Fitting a small helical binder to a DNA alkylation repair protein

The site on this Anaerococcus DNA alkylation repair protein posed a mixed chemical problem. Aromatic side chains, which suit nonpolar partners, lay among lysines, arginines and acidic residues. A binder had to cover the rings without stranding a charge away from water.

Target sequence: MFEIEEIENIFKNNANPPRAEKMAAYMRNKFDFYGIPAGKRSELTKPFLKEAKKEGAINWQLLTDLFSHNYREINYLGLDLLKTQSKLLSLSDFERLVGLASLRPWWDTIDNIDTIIGSLGLTNKDFEKKITTLARSENFWLRRIAIGHQRKYKEKTNTDILAKIIKINLSVTCKDKDEEFFIAKAIGWALREYSKTNPDWVRNFLTVENNRLPRLSTREASKYL

Starting binder, 63 residues: VDEELFEYLAENYGKFFNILGAALDSGEFDREEWADYLSDSEEVFGLSAEEFIEVAREYRRRQ

Predicted complex (target, then binder):
């Protein structure tokens, strides 16, 4: 397994301050960036991920260190490592995954880890209770994970769970404009994605919930209808 | 772009839209340099690439 200091040196040597400023502004200056675009980051980290794929166990401390790092590209390496080793995950890892998601949450990490968590739900009956509990979290990023966890399910989507989780979040008074925006977008995206599989179900849901759905959610959900 | 969405974007992403708007104003806008942001605009903000560019222009006009 690689050491973070080795990656830090590689990223420092490939830093681009003007690009870092643009990348940080796009994330509302919530994070520091080296300024390394995704393609170059993938090239630089490929040898490390190749070695990680051969490992038989997840190093949760390394993932925690990557996800909590001050530079956002290191957080993205944490996501890449988790994806590379995702076949080693089981339902017993649910709370550890939620912990990683909570370290420095923003849409760029949340919208990748949500479907990783969702992959645990395809064959596990106990998953439904855990994801429903997550849908009620005080942390709206965790509620967004719950809303989006089925985005890759297609025909395997559990529409009762999809509707339940969305309705839970329609009943919440949002604390601020960020929560309002990101939850409304998450609902719209989940419905838009499922409309590619079952447009009639989504049309009916939009009709039934018309008065409660945010306009942004309805706009997004309707894109392919 | 609806006014409520614009106000949210201006309040929270003004620095970014100023950078994009400045590139557009100067004639130094390179669509390939901005491609990742334009391709993400629908998933992140619910905006087409053209709407995203127009947000940057409108932000600059209101400054």
């Amino acid at each position: 397994m690689f050491e973070i200091e080795e990656i830090e040196n590689i990223f420092k040597n490939n830093a681009n301050p003007p690009r870092a400023e643009k990348m940080a502004a796009y994330m509302r200056n919530k994070f520091d960036f080296y300024g390394i675009p995704a393609g170059k980051r993938s090239e630089l980290t490929k040898p490390f991920l190749k070695e990680a794929k051969k490992e038989g166990a997840i190093n949760w401390q390394l993932l925690t260190d990557l996800f909590s790092h001050n530079y956002r590209e290191i957080n993205y390496l944490g996501l890449d490592l988790l994806k590379t080793q995702s076949k080693l995950l089981s339902l017993s890892d649910f709370e550890r995954l939620v912990g990683l998601a909570s370290l420095r949450p923003w849409w760029d990490t949340i919208d990748n880890i949500d479907t990783i968590i969702g992959s645990l739900g395809l064959t596990n009956k106990d998953f439904e209770k855990k994801i429903t509990t997550l849908a009620r979290s005080e942390n709206f990023w965790l509620r967004r994970i719950a809303i989006g966890h089925q985005r890759k399910y297609k025909e395997k989507t559990n529409t009762d769970i999809l509707a339940k989780i969305i309705k839970i979040n329609l009943s919440v008074t949002c604390k601020d404009k960020d929560e309002e925006f990101f939850i409304a977008k998450a609902i719209g995206w989940a419905l838009r994605e499922y409309s590619k599989t079952n447009p009639d179900w989504v049309r009916n849901f939009l009709t039934v919930e018309n008065n409660r759905l945010p306009r942004l959610s309805t706009r997004e959900a309707s894109k392919y209808l | 772009v609806d006014e409520e969405l614009f106000e949210y974007l201006a309040e929270n992403y003004g620095k970014f839209f100023n950078i994009l708007g400045a590139a557009l104003d100067s004639g130094e806008f390179d669509r390939e340099e901005w491609a990742d942001y334009l391709s993400d605009s629908e998933e992140v903000f619910g905006l087409s690439a053209e709407e995203f560019i127009e947000v940057a222009r409108e932000y600059r006009r209101r400054q």

All structures and binding changes here were predicted by computation, and none was observed experimentally. At the start, the binder's first two helices met the target's Y26, W107 and F181. Each variant was made from, and compared with, the best design so far, called the template. All replacements were in the binder.

The first variant combined E to V at position 11, Y to R at 13, K to R at 15 and Y to L at 37. The short version was likely worse binding. V11 gave up a salt bridge to the target's K177. R15 gained one with the target's E21, and L37 still packed on its K22 and Y26, but R13 put positive charge beside its R28. The lost bridge and that repulsion may both have contributed.

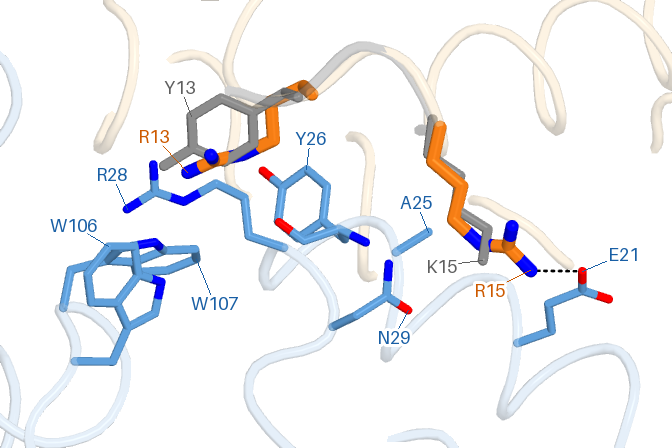
Y to R at 13 and K to R at 15 near the target's E21, Y26 and R28, with old side chains gray, new ones orange and target residues blue. Dashes in these pictures mark polar contacts in a single prediction; a bond that most other predictions lack is treated as absent in the text.

For I to L at position 19 with E to R at 43, the predicted outcome was a gain. Position 19 only grazed the target either way. In helix 2, R43 kept the glutamate's contacts with the target's K185 and W189 and added a salt bridge to its D111. That charge pairing was the likelier cause, though it was not tested alone. The pair became the template.

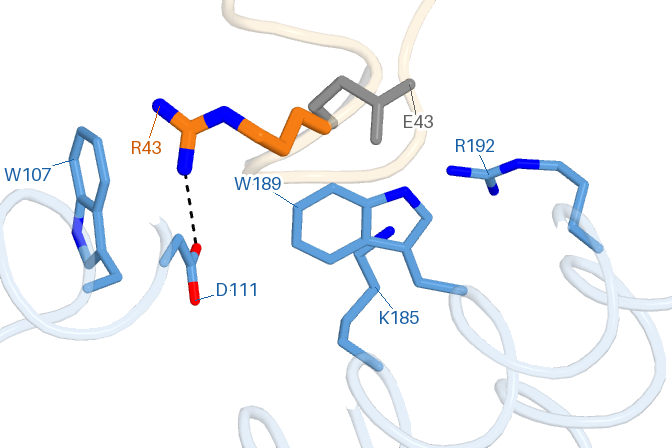
E to R at 43, with the target's D111, K185 and W189.

With F to M at position 16, the modelled association was far weaker than the template's. Both side chains packed from helix 1 onto the target's A25 and Y26, so the contacts did not explain the loss. Perhaps a rigid ring fitted there better than a flexible chain.

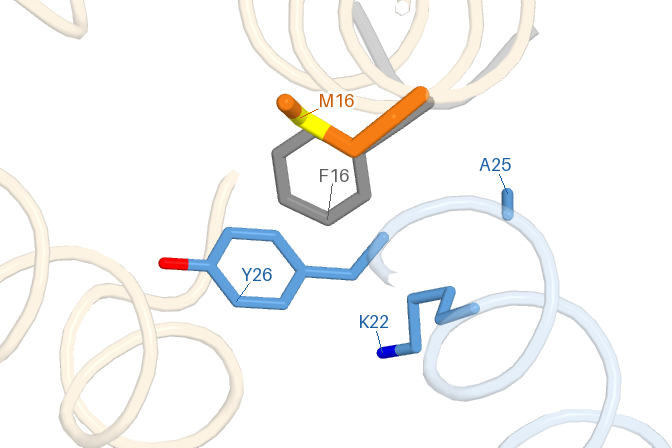
F to M at 16, with the target's A25 and Y26.

Next to the template, the variant with W to Y at position 34, D to N at 40, V to K at 44 and A to P at 49 was predicted to bind far worse. Y34 still touched the target's K22, and position 49 stayed clear of the interface. N40 lost a hydrogen bond to the target's Y26, while K44 paired with its D111 but approached its positive R144. The binder's F45 also left the target's F181. No single replacement could be blamed.

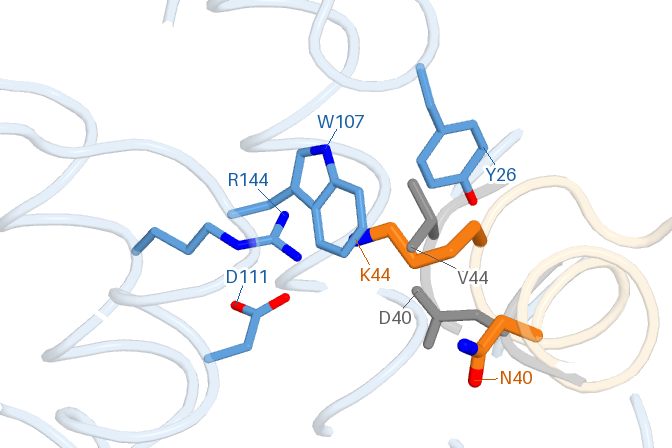
V to K at 44 and D to N at 40, with the target's Y26, W107, D111 and R144.

Swapping K to L at position 15 gave a much weaker predicted binder. The helix 1 lysine had packed on the target's E21 and A25 and formed a salt bridge with E21. The variant could not be placed reliably, suggesting that this spot preferred a polar tip.

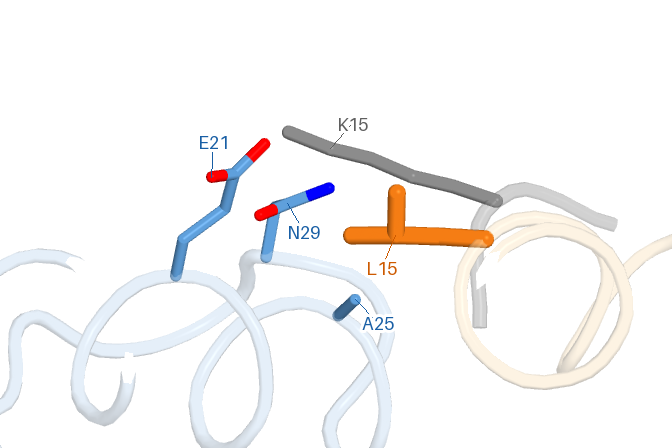
K to L at 15, laid onto the earlier design's pose, with the target's E21, A25 and N29.

Next came L to A at positions 5 and 19, which hurt predicted binding badly. The resulting pose was uncertain. L5 had rested on the target's F181, whereas L19 made only glancing contact, so lost cover for that ring was a plausible cause.

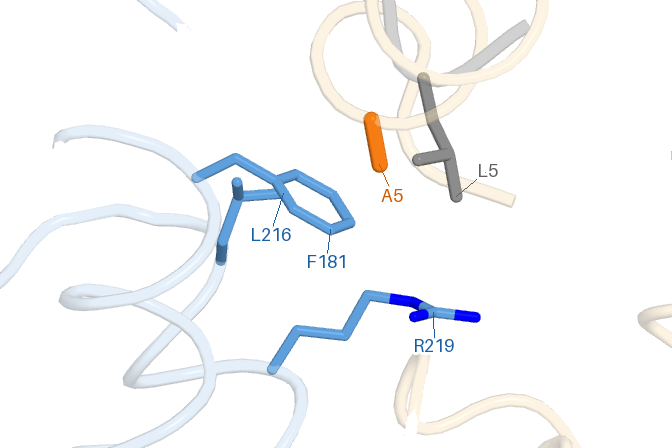
L to A at 5, with the target's F181, L216 and R219.

For F to Y at position 45, the verdict was likely much worse binding. The helix 2 ring still packed on the target's Y26 and F181, but the binder's G46 lost its backbone hydrogen bond to the target's R219. The added hydroxyl may have been awkward between nonpolar surfaces.

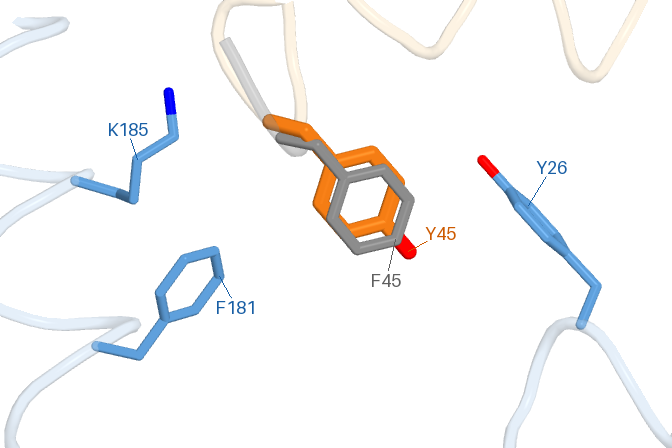
F to Y at 45, with the target's Y26, F181 and K185.

The computed outcome for E to D at position 42 was a gain. The shorter helix 2 acid kept a salt bridge to the target's K223 and added one to its R192, apparently outweighing a closer approach to its negative E220. This variant became the template.

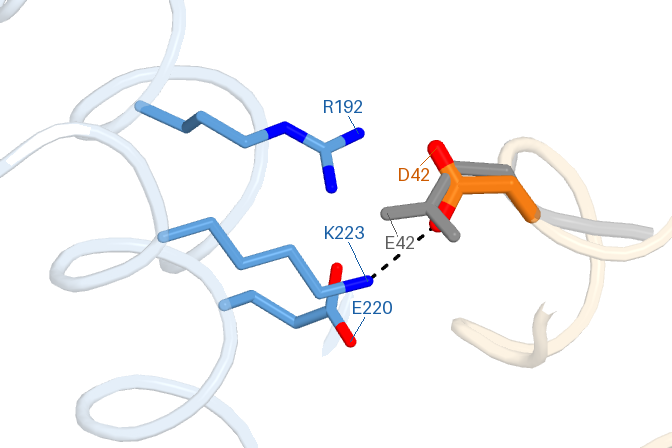
E to D at 42, with the target's R192, E220 and K223.

With V to F at position 44 and E to Q at 51, predicted binding was far weaker. F44 reached beyond the target's W107 to its F181 and F182, but the binder's L5 lost contact with F181, possibly through crowding. Q51, in helix 3, also gave up a salt bridge to the target's R219.

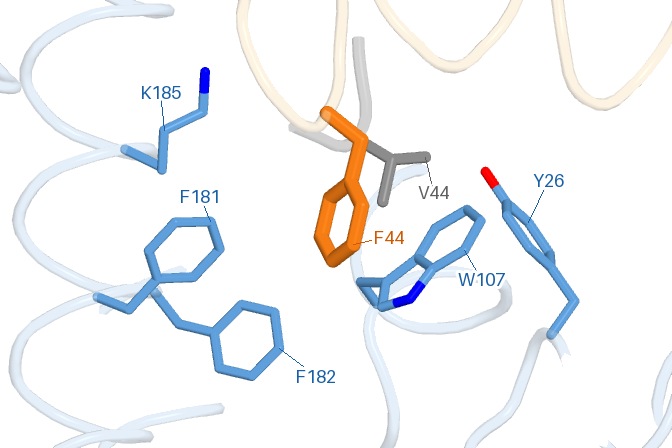
V to F at 44, with the target's W107, F181 and F182.

Against the template, Y to I at position 13 was predicted to bind better. This helix 1 side chain moved from the target's R28 to its Y26, where a branched hydrocarbon could plausibly pack well. The gain came even though the binder's N12 lost its hydrogen bond to that arginine, and the replacement was carried forward.

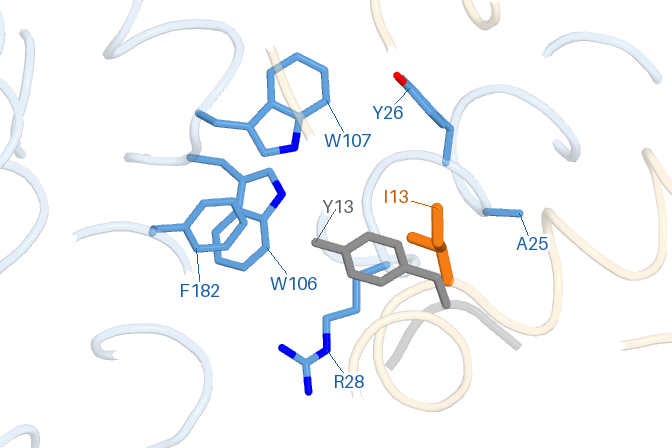
Y to I at 13, with the target's Y26, R28 and W107.

Exchanging D to N at position 2 left a far weaker predicted binder. No dependable pose emerged. This loop aspartate had no steady contact in the template, so the contacts offered no explanation, although its charge may have suited the target's nearby arginines.

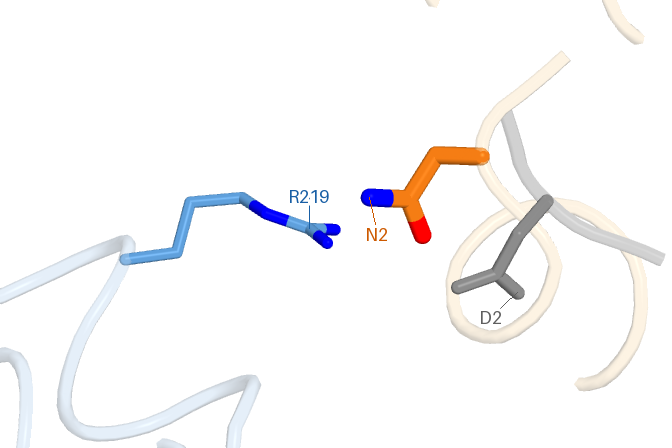
D to N at 2, laid onto the earlier design's pose, with the target's R219.

Then came K to Q at position 15, which left predicted binding about the same. The lysine by now only brushed the target's A25 and N29; glutamine packed on the former and hydrogen-bonded to the latter. Polarity without charge seemed sufficient, but the template kept lysine.

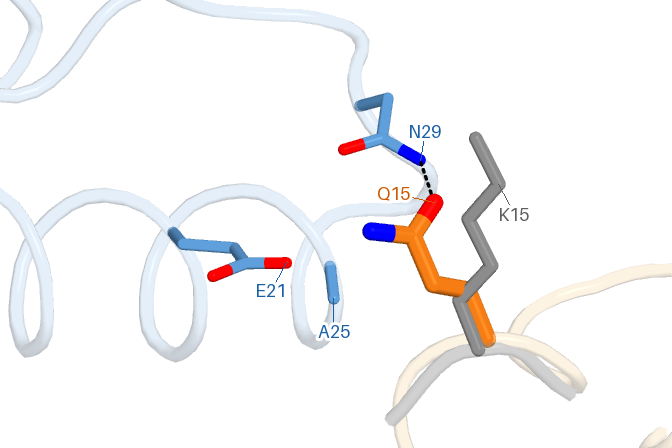
K to Q at 15, with the target's E21, A25 and N29.

In brief, L to K at position 5 likely meant far worse binding. Packing on the target's F181 gave way to a positive charge near its R219. As with alanine, the ring lost a nonpolar partner, here probably with repulsion added.

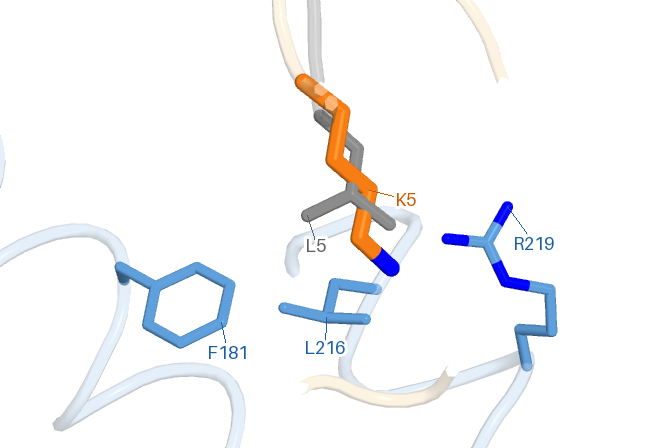
L to K at 5, with the target's F181, L216 and R219.

For E to S at position 4 with Y to R at 37, the predicted result was a large loss. The complex could not be modelled confidently. Serine removed an acid near the target's E180, which might have seemed helpful. Arginine, however, replaced a ring that had packed on the target's K22 and Y26, and may have been repelled by that lysine.

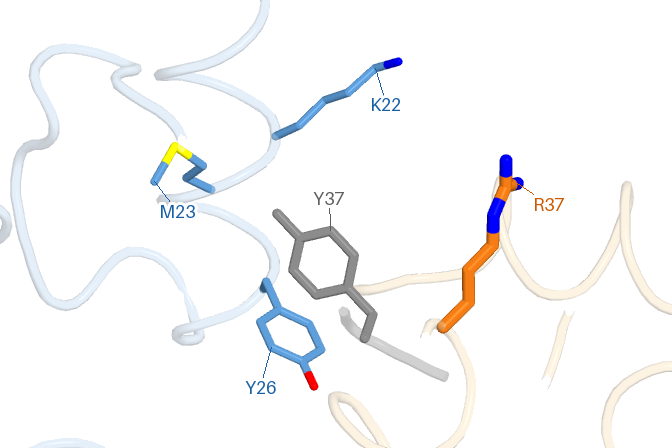
Y to R at 37, with the target's K22, M23 and Y26.

With V to T at position 44, the computed interaction was far weaker than the template's. Threonine still touched the target's W107 and also reached its F182. Since the two side chains are similar in shape, the likely cost was a hydroxyl among aromatic rings.

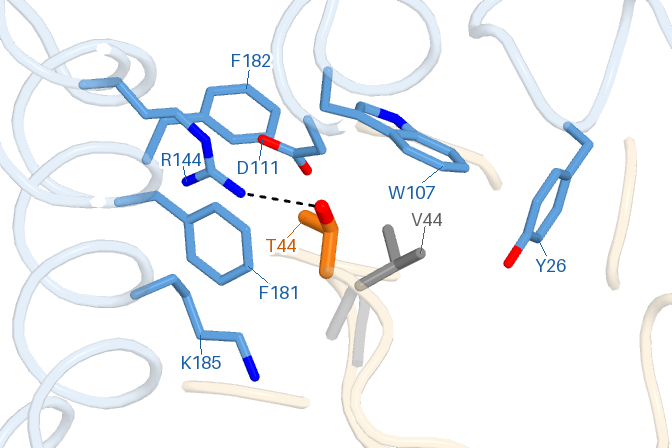
V to T at 44, with the target's W107, F181 and F182.

Compared with the template, the variant with I to Y at position 13, D to E at 25, D to E at 36 and Y to I at 37 was predicted to bind better. Where D36 had made no steady contact, the longer E36 reached the target's R19, P37 and A38, through a salt bridge, packing and a backbone hydrogen bond respectively. Y13 packed on the target's R28 and W107, I37 stayed on its K22 and Y26, and E25 remained unengaged. The extra reach of E36 offered an explanation, but only the combination was tested. It became the template.

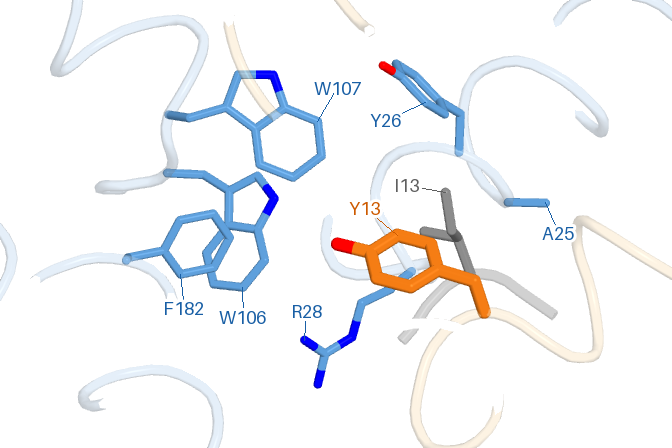
I to Y at 13, with the target's Y26, R28 and W107.

That design was the best overall, with a confidently modelled interface and far better predicted binding than the start.

Final sequence: VDEELFEYLAENYGKFFNLLGAALESGEFDREEWAEILSDSDRVFGLSAEEFIEVAREYRRRQ

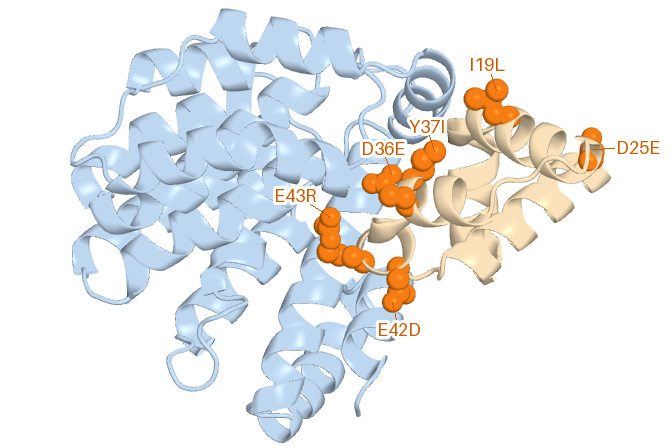
The final complex, with the target pale blue, the binder pale orange and side chains that differ from the start as orange spheres.

The predictions favored nonpolar cover for the target's Y26, W107 and F181, supplied by the binder's L5, F16, V44 and F45 and supported by Y8. Binder positions 13 and 37 each accommodated tyrosine or isoleucine, depending on the surrounding sequence, while position 15 suited a polar residue.

Around that core, they favored matched charges: the binder's R43 against the target's D111, its E33 and E36 by the target's R19, and its D2 near the target's R219. Aspartate was preferred at binder position 42, although its salt bridges did not persist in the final model. The changes to avoid were hydroxyls at 44 or 45, loss of the ring at 16 or the acid at 2, and, less certainly, extra bulk at 44. Designs that put positive charge at 5, 13, 37 or 44, near the target's own basic residues, also fared worse in the predictions.